The target was nitrate reductase from Alcaligenaceae, possibly a single domain of it.

Target sequence: MAGESNHGKSYQHLRVAMRIASLLVRTGNMIEAEQAVSAIPGVEIHARDEKSGTLLVTVEDGEGYAVADSLSAISLAKPVLCATLIYEHTEELPEPMGA

Starting minibinder, the first template: SRRELKMLAILGAVIAAFIEGNPELFLLVLEAFGKLYAEIYKENKEEADELLKEIEDFLYEFFKKSPKFSEKEWSEFWKEIKKEIEKQIKKLEQ

Backbone model:
Amino acid sequence: MAGESNHGKSYQHLRVAMRIASLLVRTGNMIEAEQAVSAIPGVEIHARDEKSGTLLVTVEDGEGYAVADSLSAISLAKPVLCATLIYEHTEELPEPMGA
Amino acid sequence: SRRELKMLAILGAVIAAFIEGNPELFLLVLEAFGKLYAEIYKENKEEADELLKEIEDFLYEFFKKSPKFSEKEWSEFWKEIKKEIEKQIKKLEQ
Repeated sequence: MAGESNHGKSYQHLRVAMRIASLLVRTGNMIEAEQAVSAIPGVEIHARDEKSGTLLVTVEDGEGYAVADSLSAISLAKPVLCATLIYEHTEELPEPMGA
Repeated sequence: SRRELKMLAILGAVIAAFIEGNPELFLLVLEAFGKLYAEIYKENKEEADELLKEIEDFLYEFFKKSPKFSEKEWSEFWKEIKKEIEKQIKKLEQ
């Protein structure tokens, strides 16, 4: 009888992926929309166009918050008429962007 | 670094808006990119100059691989980026 012994394998750790997205947020009330989306974790406003009621925002992963959850929160905010994903990037840590 | 990820996301939006041919979106996202670059320029002009060369090289390789875009379209795209960067830097130096 031949037994095959398993040698120990290193425990694999889940790699954390850093996701960031840019969105176009449409609103009828710029002041309320800025307040609402700025309160959502990982969201930052980068540009405003008052004429069209448009905000350009980025949403990124962080400790205790994820892009998917923040996107849902933006879409559900009362002053937000719609939010359109423009671009998304996923980077696996620890690979830095632009090195 | 979070600053670099934000730059990439906004640069990606500039590319997407250019490909789509949406001039209002292109101007909006281009302005955001230019402001971010100008912030880096304010902190370290030499580092900003090197970063811009890296961005140009990266974008050119992307455009060169795309069958949809000509050298003329690359030249127009890059010209618009440089124009916005110069505009935002001038605002800082008023």

All structures and binding outcomes here were computed, and none was tested by experiment.

The first design made the change V29I in the binder's second helix, where Val29 rested against target Leu56. Predicted affinity was similar to the template's, and the change was not kept. Ile29 met the same leucine, and binder Leu28 gained contact with target Asp49. The extra methyl group seemed to be tolerated without adding much.

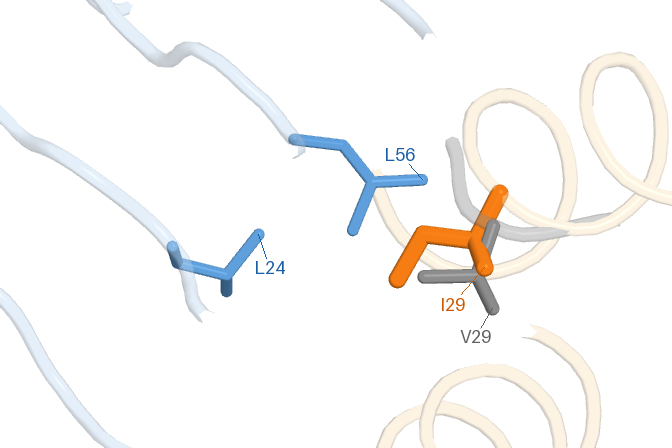
V29I beside target Leu24 and Leu56, with the old side chain gray, the new one orange and target residues blue. Here and below, any dashes link polar atoms that lie close in one sampled model; the text follows the consensus of the predictions, so the two can differ.

L25F replaced a second-helix leucine that lay against target Leu24. The variant was predicted to bind less avidly than the template. It could not be placed reliably on the target, so its contacts were unknown. The rigid ring may have been too bulky for the space.

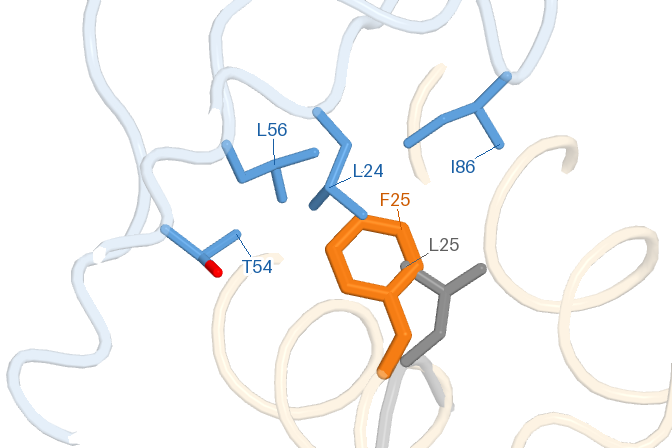
L25F with target Leu24, Thr54, Leu56 and Ile86.

L28A shortened a second-helix residue that touched target Ala47. Modelled binding improved greatly, and this design became the template. Ala28 only grazed target Ala47 and Arg48, and the binder shifted. Its Arg2, Leu5 and Lys6 gained contacts with target Met18, His89 and His46, respectively, while some other first-helix packing was lost. Removing bulk probably let the binder settle into a better position.

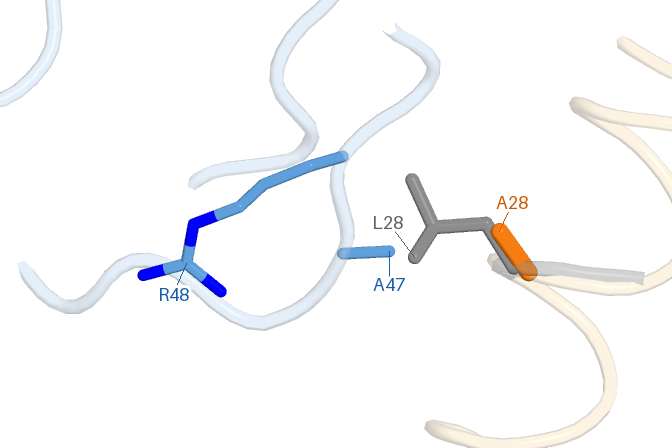
L28A with target Ala47 and Arg48, the old binder laid onto the new pose.

R2Q and K6L came together in the first helix. Binder Arg2 had touched target Met18 and formed a salt bridge with Glu60, while binder Lys6 had touched target Ile20 and His46 and paired with Glu44. The combination was computed to be strongly affinity-reducing. Gln2 and Leu6 kept the packing, and Leu6 added target Thr58, but both salt bridges disappeared, as did hydrogen bonds from binder Asn22 to target Asp49 and Ser52. Lost charge pairing was a likely cause, though neither change was isolated.

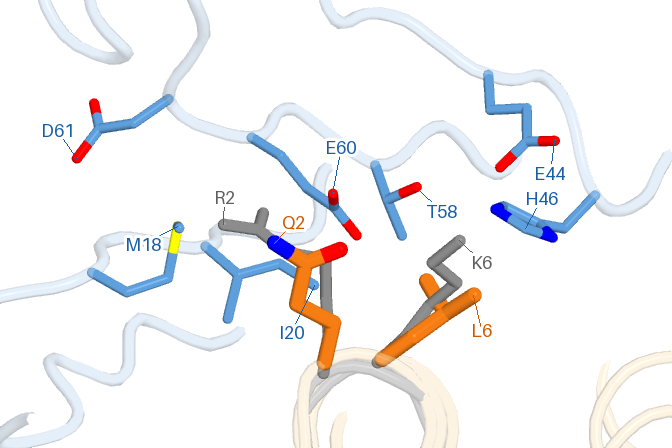
R2Q and K6L with target Met18, Ile20, Glu44, His46 and Glu60.

A9L enlarged a first-helix alanine that sat against target Tyr87 and made a backbone hydrogen bond with target Ser22. Predicted affinity was far lower than the template's. No dependable pose emerged, perhaps because a branched side chain could not fit where the helix came so close to the target's strands.

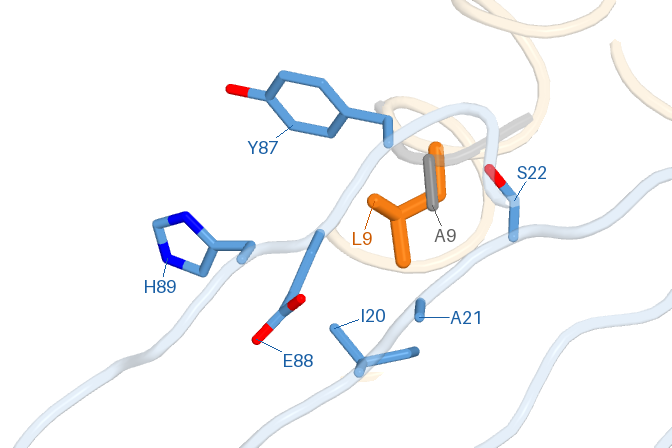
A9L with target Ile20, Ser22, Tyr87 and His89.

A9M put a flexible, unbranched side chain at the same site by target Ser22 and Tyr87. This variant was expected to bind far less avidly than the template. Met9 kept both contacts and reached target Ile20 and His89, but binder Arg2 lost target Met18 and binder Asn22 lost its hydrogen bond to target Ser52. Together with A9L, this suggested that position 9 needed to stay small.

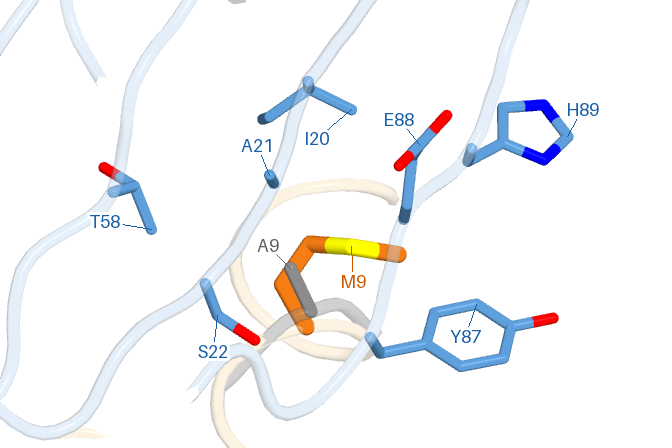
A9M with target Ile20, Ser22, Tyr87 and His89.

E24S changed a second-helix glutamate that touched target Lys51 and lay near the like charge of target Asp49. Binding improved in the prediction, and the design became the template. Ser24 kept the Lys51 contact and hydrogen-bonded to Asp49, which also gained a backbone hydrogen bond with binder Leu25, although binder Asn22 lost its hydrogen bonds. Replacing charge repulsion with a small hydrogen-bonding group probably explained the gain.

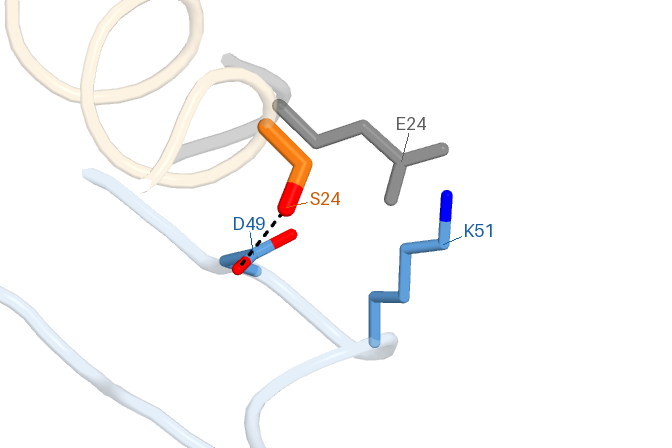
E24S with target Asp49 and Lys51.

L8V was combined with S24Y. Binder Leu8, in the first helix, had only brushed target Tyr87, while Ser24 had engaged target Asp49 and Lys51. The pair was predicted to reduce affinity sharply. Val8 sat against Tyr87 and Tyr24 still touched Lys51, but the hydrogen bond from position 24 to Asp49 was gone, along with some first-helix packing. That bond plausibly mattered, though the valine could also have contributed.

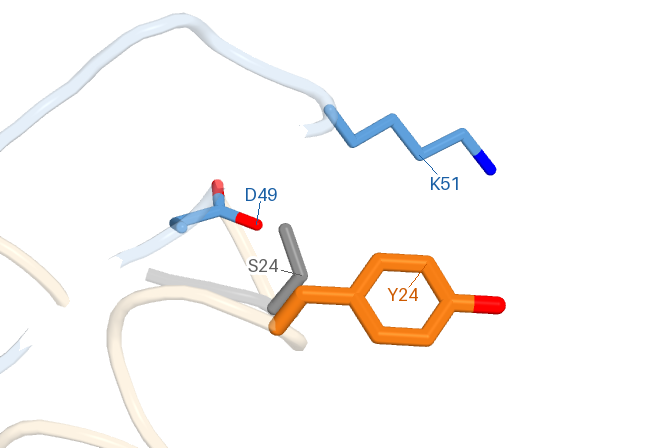
S24Y with target Asp49 and Lys51.

The next design paired I10Y with S24Y. Binder Ile10 had rested on target His46 and Leu56 from the first helix, and Ser24 had bonded to target Asp49. Computed affinity was far lower than the template's, and the bound arrangement was uncertain. Either ring might have crowded the interface, so the cost of Tyr10 alone remained unknown.

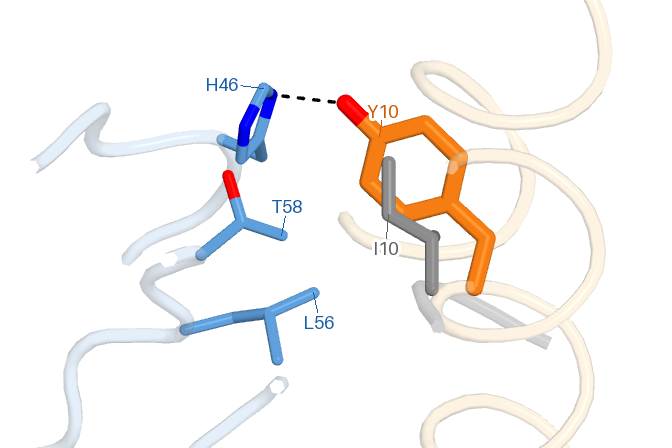
I10Y with target His46, Leu56 and Thr58.

K6N replaced the binder lysine that now bridged target Glu44 and Glu60 and lay along Ile20 and His46. The variant was predicted to bind less avidly than the template. Asn6 made only glancing contacts and neither salt bridge. As with the design containing K6L, the site appeared to prefer a long, positively charged side chain.

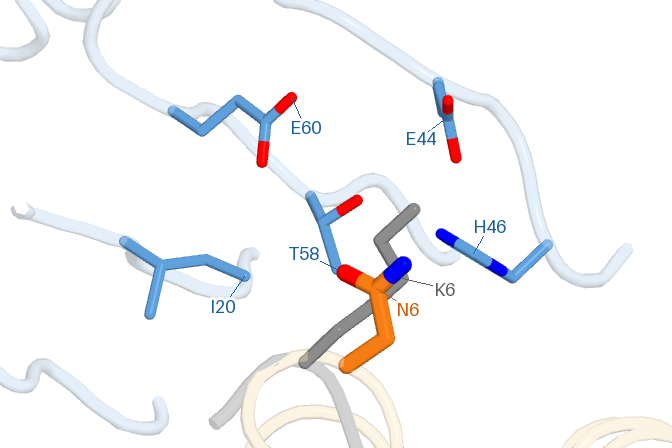
K6N with target Ile20, Glu44, His46, Thr58 and Glu60.

S1K altered the binder's N-terminal residue, which had no lasting contact with the target. Modelled binding was essentially unchanged, and the template stayed. Lys1 paired with target Glu91 and touched Leu93, and binder Arg2 gained a salt bridge to target Asp61. Ion pairs at an exposed, mobile chain end may have been worth little.

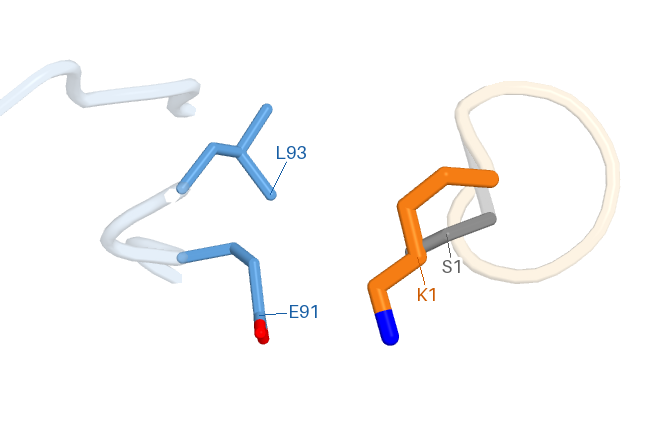
S1K with target Glu91 and Leu93.

L8A and A32K changed one residue in each interface helix. Binder Leu8 had skimmed target Tyr87, and binder Ala32 had sat against target His46. The combination was affinity-reducing in the prediction. Ala8 contacted Tyr87 and Lys32 still met His46, so the contacts did not explain the decline or show which change caused it.

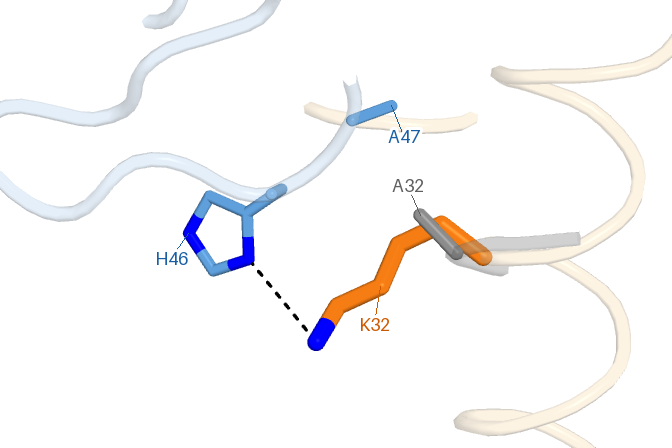
A32K with target His46 and Ala47.

E20Q was made with L25I. Binder Glu20, in the first helix, had formed a salt bridge with target Arg26. Binder Leu25 had touched target Leu24, Asp49 and Thr54, with a backbone hydrogen bond to Asp49. Predicted affinity was far lower than the template's. Gln20 found no stable partner, and Ile25 gained target Ser52 but lost Leu24 and the hydrogen bond. Binder Ser24 also left target Lys51. The missing charge, the altered branching or both could have been responsible.

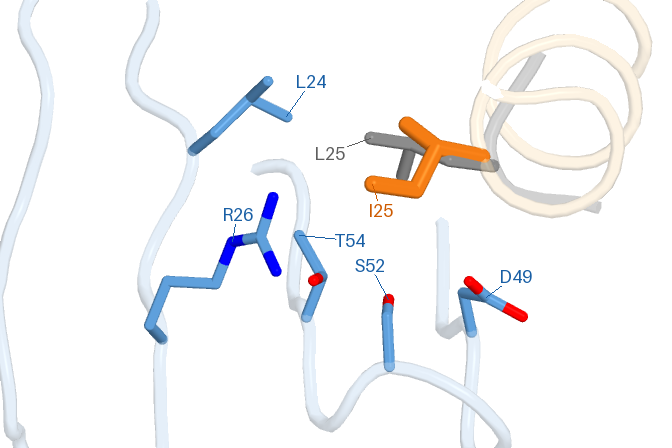
L25I with target Leu24, Arg26, Asp49, Ser52 and Thr54.

S1N again replaced the binder's terminal serine, which lacked a regular target partner. The variant was expected to bind about as well as the template and was not kept. Asn1 only grazed target Met18, consistent with this position contributing little.

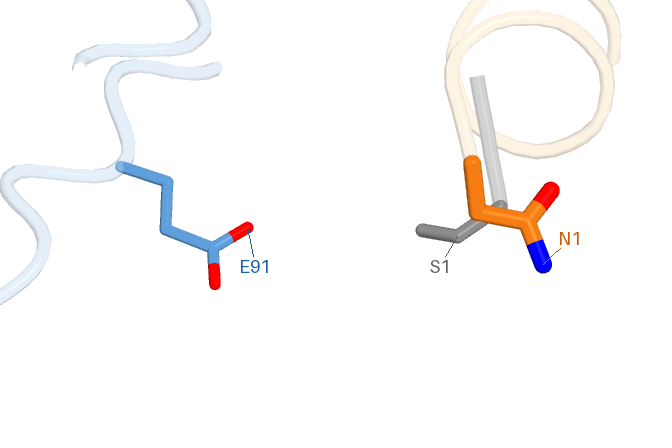
S1N with target Glu91.

G12M and F58K were introduced together. Binder Gly12, in the first helix, had scarcely reached target Ile86, and binder Phe58, in the third, had no persistent target contact. Computed binding improved, and both changes entered the template. Met12 lay against target Tyr87, while Lys58 stayed off the interface. Binder Leu5 gained target Ile20, though binder Lys6, Ala9 and Ala16 each lost a packing contact. Methionine may have helped by covering the aromatic ring and favoring a helix more than glycine did, but its effect was not separated from that of F58K.

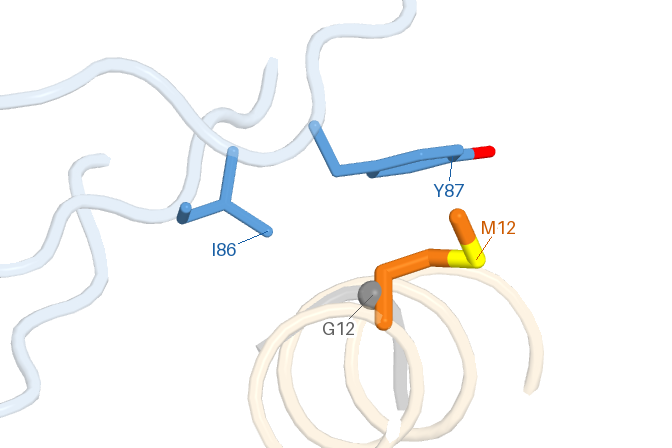
G12M with target Ile86 and Tyr87.

N22E changed a binder loop residue that lightly touched target Asp49 and Ser52. The change was predicted to be affinity-neutral and was not carried forward. Glu22 formed a salt bridge with target Arg26, perhaps adding little because binder Glu20 already paired with that arginine.

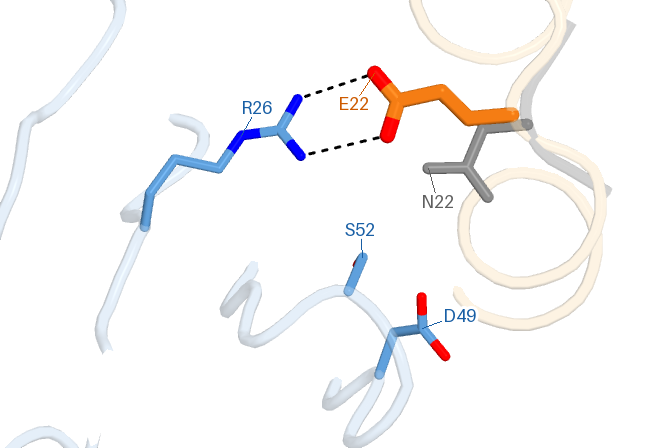
N22E with target Arg26, Asp49 and Ser52.

The best design overall carried G12M, E24S, L28A and F58K. It was predicted to bind far better than the starting design, and its interface was modelled with confidence.

Final sequence: SRRELKMLAILMAVIAAFIEGNPSLFLAVLEAFGKLYAEIYKENKEEADELLKEIEDKLYEFFKKSPKFSEKEWSEFWKEIKKEIEKQIKKLEQ

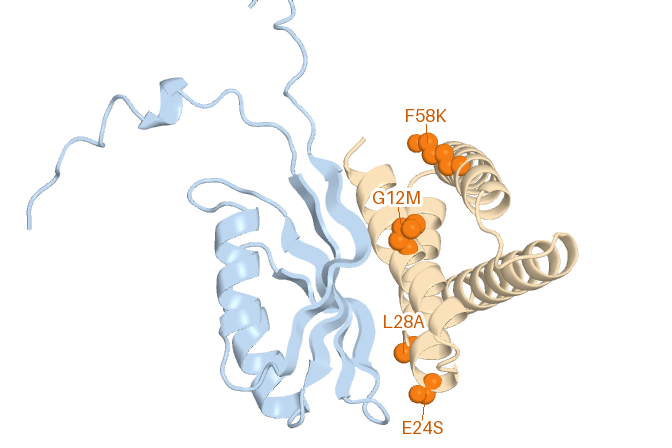
The final complex, with the target pale blue, the binder pale orange and side chains that differ from the start as orange spheres.

Overall, the predictions favored two binder helices laid across the target's strands, combining hydrophobic packing with matched charges. Long, positive side chains suited binder positions 2 and 6, where Arg2 paired with target Glu60 and Asp61, and Lys6 with target Glu44 and Glu60. Binder Glu20 supplied the negative charge for target Arg26. Binder Leu5 covered target Met18, Ile20 and His89, while binder Ile10, Ala13 and Val29 gathered around target Leu56, with isoleucine also tolerated at 29. Leucine fared best at binder position 25, and Met12 against target Tyr87 was favored in company with Lys58.

The predictions also favored small binder residues at the close approaches: alanine at 9 and 28, and serine at 24 to hydrogen-bond with target Asp49. They argued against bulk at 9 or 28, phenylalanine at 25, an acid at 24 and loss of the charge at 6. Tyrosine at 10 or 24 and lysine at 32 were suspect, but appeared only in paired changes. Extra salt bridges from the binder's terminus or loop brought no clear predicted gain.